The target is a DUF2322 family protein.

Target sequence: MTYQQGTTMSTTTLPNIDHVCKLLLYGGPLAQLQGELVKQPDQEISVAVLYQLALRHGVISPTAAREGLALLAAAGPAGDAGRAILERVLAEGDFLAVRVTR

Starting nanobody sequence: ELQLVESGGGLVQAGGSLTVSCAASGFTVSTNTVGWSRQAPGKERELVAAIYSGGATNYADTVKGRFTISRDNAKNTLYLQMNSLKPEDTAMYYCAKFELKGYTIYFYWGQGTQVTVSG

Structure prediction before any mutation:
């Protein structure tokens, strides 16, 4: 693989989500269920990205959300559900805990 | 061979406008997800704007309403029009291509063009 001088490449490999049915998202002062992200054929990448953020960061913080938005840019419209969740994290400054269901 | 070359950066006063450009080769801008990221000294690189192959766009909250991403498919060139610039917009601006293959995301970046907002 050949690149012109000055062009940089980096990669991120998303986790396997075969075992995932959906992600449950908990936040707020009482750790309330705030939403969910269901694995559907057109949303697999959103699920994989948010799952990775939880694995890497423990919770989805604003810092994690910024990382996730960059990853979701590659997904196009398939990233819309994940993007909406992460944009809310950035706007509110709140943290989301993630629970995986099978 | 994939290449991304940014240009158009410079010094501008707060409240001013500037357009940066990215000449792309080795791939077709209109059939890929492309965008702009920026990095200020001592800060993390952040996504600023993206445009998908279908034409849909996405913007960071900090630039919504002030920045516009666009492309010229005949010239295979990506643009970022920046209006109402603020000192916190000072950063190196990188043209980016985003590619998903299976479960691996590939990021390609040019060398960047410096935008400095004074005042």
């Amino acid at each position: 693989m050949t690149y012109q001088q000055g062009t940089t490449m980096s990669t991120t490999t998303l986790p396997n989500i075969d075992h995932v049915c959906k992600l449950l998202l908990y936040g707020g002062p009482l750790a309330q269920l705030q939403g969910e992200l269901v694995k559907q054929p057109d949303q697999e990448i959103s699920v994989a990205v948010l799952y990775q953020l939880a694995l890497r960061h423990g919770v989805i913080s604003p810092t994690a959300a910024r990382e996730g938005l960059a990853l979701l840019a590659a997904a196009g419209p398939a990233g819309d559900a994940g993007r909406a969740i992460l944009e809310r994290v950035l706007a509110e400054g709140d943290f989301l805990a993630v629970r995986v269901t099978r | 061979e994939l290449q991304l070359v940014e240009s158009g950066g410079g010094l501008v006063q707060a409240g001013g406008s500037l357009t940066v450009s990215c000449a792309a080769s080795g791939f077709t801008v209109s059939t890929n997800t492309v965008g702009w990221s920026r990095q200020a000294p001592g800060k993390e690189r952040e996504l600023v704007a993206a445009i998908y192959s279908g034409g849909a766009t996405n913007y960071a909250d900090t630039v919504k309403g002030r920045f516009t991403i666009s492309r010229d498919n005949a010239k295979n060139t990506l643009y970022l029009q920046m209006n109402s610039l603020k000192p916190e917009d000072t950063a190196m601006y990188y043209c980016a291509k985003f590619e998903l293959k299976g479960y691996t995301i590939y990021f390609y970046w040019g060398q960047g063009t410096q935008v400095t907002v004074s005042g």

Every structure and binding outcome here comes from computation rather than experiment.

Were the binder to take on tryptophan in place of Tyr52, in CDR2, the predicted result would be better binding. The tyrosine rests against target Gly76 and Pro77 and hydrogen-bonds to Arg83. The larger tryptophan lies against all three and hydrogen-bonds to the target's Ala73 backbone, while binder Glu44 gains a hydrogen bond to target Thr63. Which change matters most is unclear. This mutant becomes the baseline.

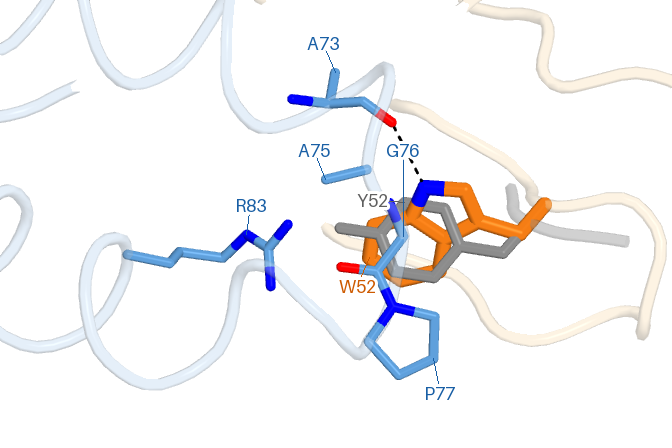
Tryptophan (orange) in place of Tyr52 (gray), with target Ala73, Gly76, Pro77 and Arg83 in blue. Here and below, any dashes link polar atoms that lie close in one sampled model; a bond that most other predictions lack is treated as absent in the text.

The binder bearing serine in place of Leu100, in CDR3, is predicted to stick far worse than the baseline. Leucine presses against target Ile45, whereas the short, polar serine only grazes Ala74. The likely cost is lost hydrophobic contact, and Leu100 stays.

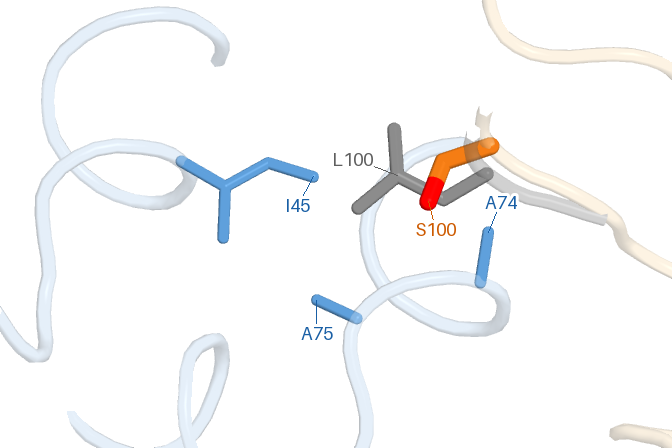
Serine in place of Leu100, with target Ile45 and Ala74.

Modelled with the target, the mutant with histidine in place of Trp52 and leucine in place of CDR3's Thr104 seems about as good as the baseline. Histidine still meets target Gly76 and Pro77 but gives up Ala73 and Arg83, and leucine touches target Thr13 without threonine's hydrogen bond. The contacts do not explain why these losses cost so little. Neither mutation is kept.

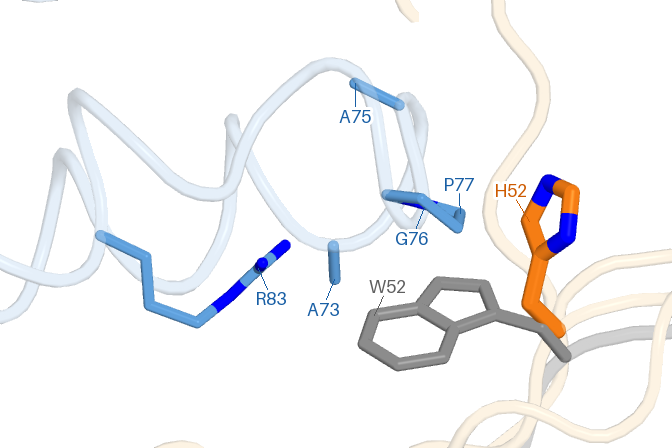
Histidine in place of Trp52, with target Ala73, Gly76, Pro77 and Arg83.

The model says that tryptophan in place of Tyr103 with leucine in place of Ile105 weakens the interface. Both CDR3 positions keep their backbone hydrogen bonds, and tryptophan adds contact with target Glu44, Ile45 and Ala48. Leucine, branched differently from isoleucine, loses target Ala74, and the binder's own Glu44 leaves target Thr63. Either mutation could be responsible, and both are dropped.

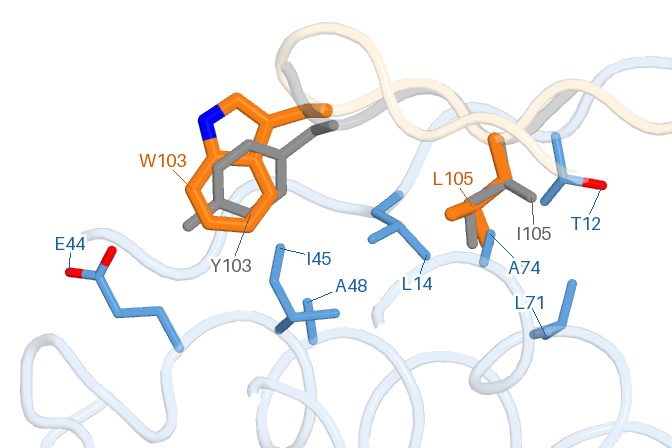
Tryptophan in place of Tyr103 and leucine in place of Ile105, with target Leu14, Ile45, Leu71 and Ala74.

With aspartate in place of CDR2's Asn58 and glycine in place of Tyr103, the expected result would be a loss of binding. Aspartate forms a salt bridge with target Arg83 but sits near the like charge of Glu87. Glycine keeps the backbone bond to target Leu14 but has no side chain to lay against it. Repulsion, lost packing or a floppier loop may outweigh the salt bridge, and the baseline stands.

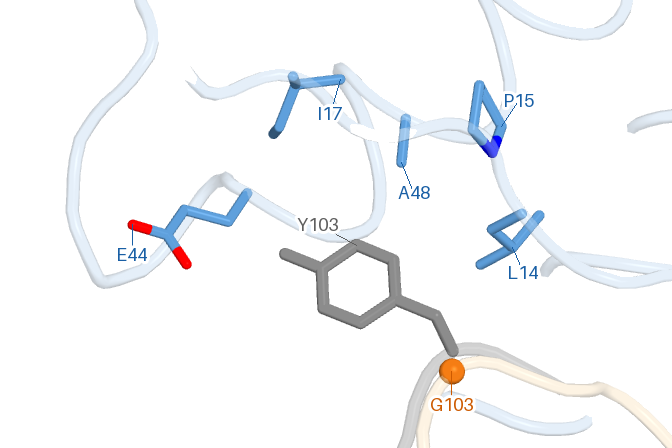
Glycine in place of Tyr103, with target Leu14, Ile17 and Ala48.

The binder bearing histidine in place of Asn58 and tyrosine in place of CDR3's Phe98 is predicted to hold the target better than the baseline. Histidine stays against target Arg83 and also reaches Glu87 with a hydrogen bond. Tyrosine covers target Ala73 and Ala74 as phenylalanine does, and binder Trp109 gains a hydrogen bond to target Ser10. The new bonds plausibly help, though neither mutation is tested alone. Both enter the baseline.

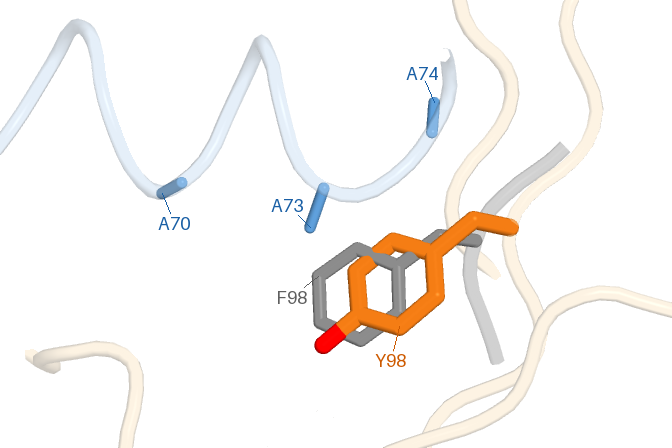
Tyrosine in place of Phe98, with target Ala70, Ala73 and Ala74.

The mutant with asparagine in place of His58 and aspartate in place of Thr104, modelled in complex, appears to be a far weaker binder. Asparagine hydrogen-bonds to target Arg83 but lets go of Glu87, and the bond from binder Trp109 to target Ser10 disappears. Aspartate keeps the hydrogen bond to target Thr13, yet adds a charge that may be costly to shield from water. The two effects cannot be separated, and neither mutation is kept.

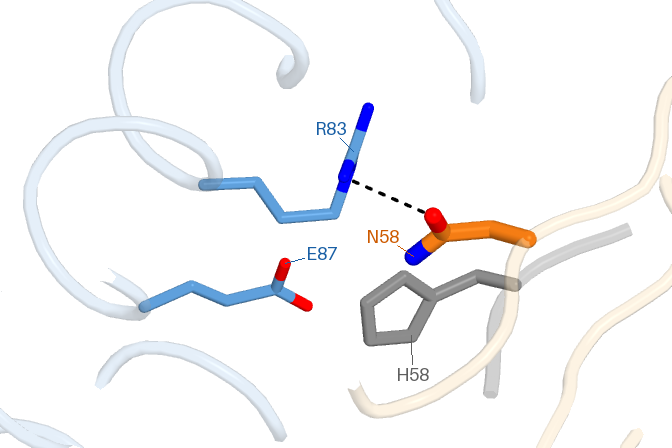
Asparagine in place of His58, with target Arg83 and Glu87.

According to the model, tryptophan in place of CDR3's Tyr108 leaves the interface about as strong. Either ring lies against target Met9, and the larger one finds no new partner. Tyr108 stays.

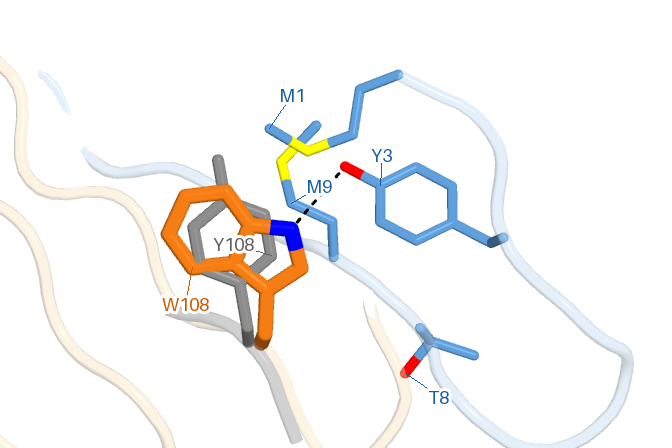
Tryptophan in place of Tyr108, with target Tyr3, Thr8 and Met9.

Were the binder to carry arginine in place of CDR2's Ala56 and leucine in place of CDR3's Phe107, predicted binding would improve. Alanine has no steady contact, whereas arginine reaches target Asp80 for a salt bridge, despite the like charge of Arg83 nearby. Leucine loses the ring's contact with target Leu71 but keeps the backbone bond to Ser10. Binder Glu44 also regains target Thr63 and pairs with Arg66. The added salt bridges may explain the gain, and both mutations join the baseline.

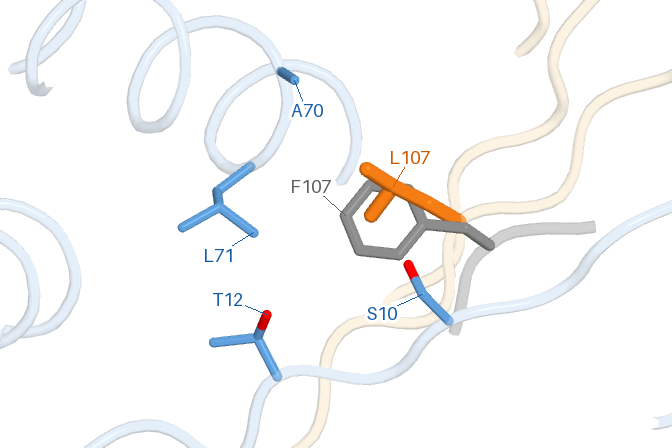
Leucine in place of Phe107, with target Ser10, Ala70 and Leu71.

The binder bearing aspartate in place of CDR3's Tyr106 is expected to stick about as well as the baseline. Tyrosine leans on target Thr11, while aspartate hydrogen-bonds to it and touches Met9. Binder Thr104 loses its bond to target Thr13, so gains and losses may cancel. Tyr106 stays.

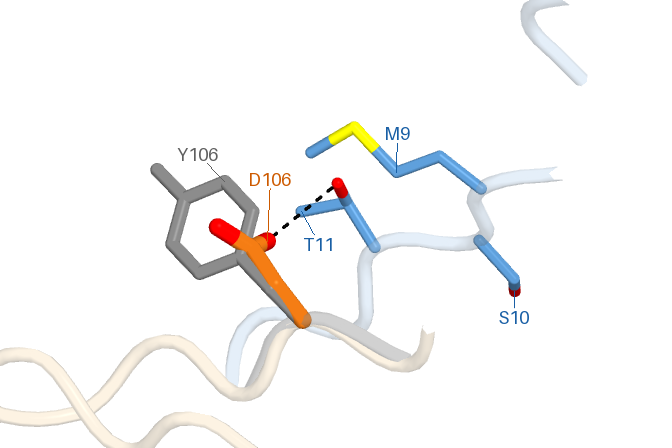
Aspartate in place of Tyr106, with target Met9 and Thr11.

Modelled on the target, the mutant with proline in place of Leu107 looks like a far weaker binder. Proline touches target Ser10 and Thr11, but the backbone hydrogen bond to Ser10 is gone, probably because proline has no amide hydrogen to donate. The binder shifts, and its framework loses bonds to target Thr7 and Thr63. New contacts, including a salt bridge from binder Asp61 to target Arg66, do not compensate. Leu107 stays.

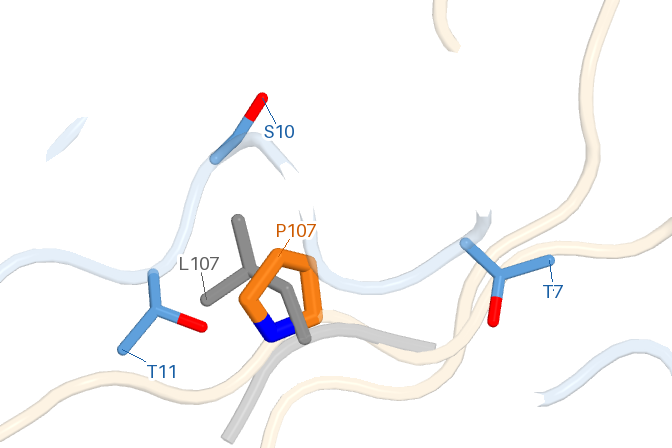
Proline in place of Leu107, with the old binder laid onto the new pose beside target Thr7, Ser10 and Thr11.

The model says that glutamine in place of Ile105 with tryptophan in place of Leu107 greatly weakens the interface. Both backbone bonds survive, and tryptophan reaches target Leu71. Glutamine hydrogen-bonds to that residue's backbone but loses target Leu14, while binder Glu44 parts from target Thr63 and Arg66. A polar amide may suit this hydrophobic patch poorly, though tryptophan's bulk could also contribute. Both mutations are dropped.

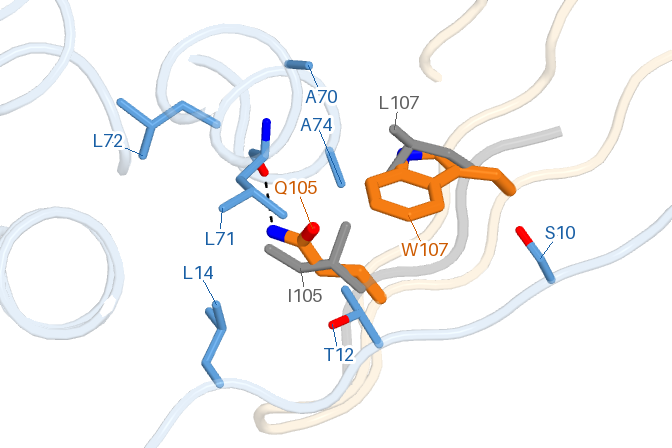
Glutamine in place of Ile105 and tryptophan in place of Leu107, with target Ser10, Thr12, Leu14 and Leu71.

With asparagine in place of Tyr98, the predicted result would be a large loss of binding. In this baseline the tyrosine spans target Ala70, Ala73 and Ala74, and asparagine reaches only the last two. This alanine-rich helix face seems to favor a broad ring over a small polar group. Tyr98 stays.

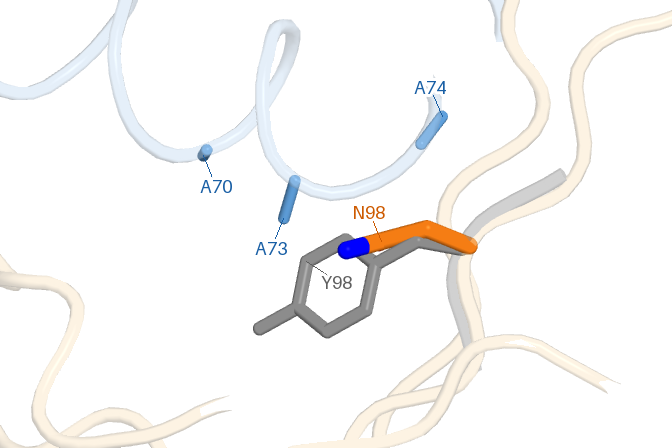
Asparagine in place of Tyr98, with target Ala70, Ala73 and Ala74.

The binder bearing tyrosine in place of Arg56 and glutamine in place of Thr104 is computed to hold about as well as the baseline. Tyrosine trades the salt bridge with target Asp80 for a hydrogen bond, touches Pro77 and removes the like charge near Arg83. Glutamine contacts target Thr13 without a hydrogen bond, and binder Trp52 loses its bond to target Ala73. These exchanges may balance, and the baseline stands.

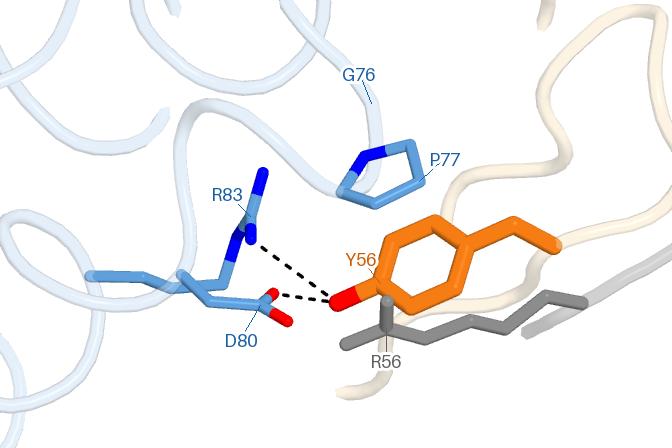
Tyrosine in place of Arg56, with target Pro77, Asp80 and Arg83.

The mutant with phenylalanine in place of CDR2's Tyr59 and aspartate in place of Tyr108, modelled in complex, seems little different as a binder. Either ring at position 59 only brushes target Glu87. Aspartate keeps the contact with target Met9 and adds a hydrogen bond to Tyr3, with no evident benefit. Neither mutation is kept.

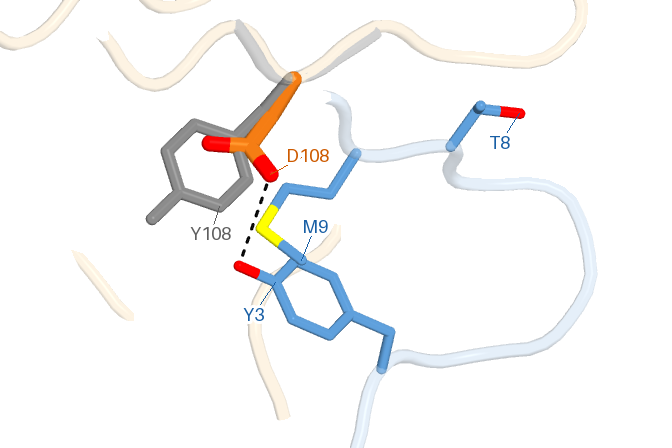
Aspartate in place of Tyr108, with target Tyr3 and Met9.

In the model, phenylalanine in place of Tyr103 leaves binding essentially unchanged. The backbone bond to target Leu14 persists, and the ring gains contact with Leu14, Ile17, Ile45 and Ala48. Why this extra packing brings no gain is unclear. Tyr103 stays.

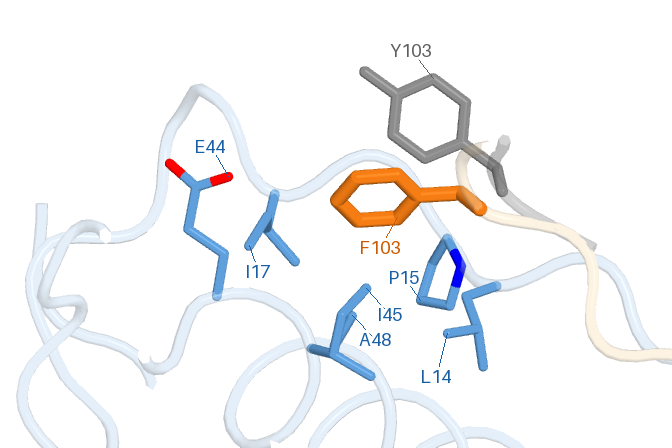
Phenylalanine in place of Tyr103, with target Leu14, Ile17, Ile45 and Ala48.

The best design overall carries Trp52, Arg56, His58, Tyr98 and Leu107. It is predicted to bind far better than the starting nanobody, and its interface is modelled with confidence.

Final sequence: ELQLVESGGGLVQAGGSLTVSCAASGFTVSTNTVGWSRQAPGKERELVAAIWSGGRTHYADTVKGRFTISRDNAKNTLYLQMNSLKPEDTAMYYCAKYELKGYTIYLYWGQGTQVTVSG

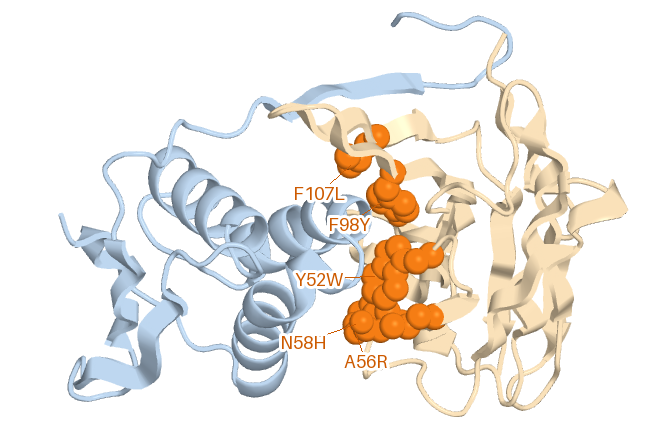
The whole final complex, with the target pale blue, the binder pale orange and the side chains that differ from the start as orange spheres.

The predictions favor a binder that pairs its backbone with the target's N-terminal strand and flanking loops. Binder positions 103, 105, 107, 109 and 111 hydrogen-bond to target Leu14, Thr12, Ser10, Thr8 and Gly6, respectively. Beside this ladder, they favor nonpolar surface against the target's helices: an aromatic ring at binder position 98, leucine at 100 and probably isoleucine at 105. Positions 106 and 108 are more permissive, each accepting a ring or aspartate, and 103 takes tyrosine or phenylalanine.

In CDR2, the predictions prefer tryptophan to tyrosine at 52. They also appear to favor side chains that reach the target's acidic residues, with arginine or tyrosine at 56 for Asp80 and histidine at 58 for Glu87, although that evidence comes from paired mutations.

The clearest things to avoid are proline at binder position 107, which interrupts the backbone pairing, and small polar residues at 98 or 100. Aspartate at 104 and glutamine at 105 also deserve caution, since each appears in a double mutant with a large predicted loss.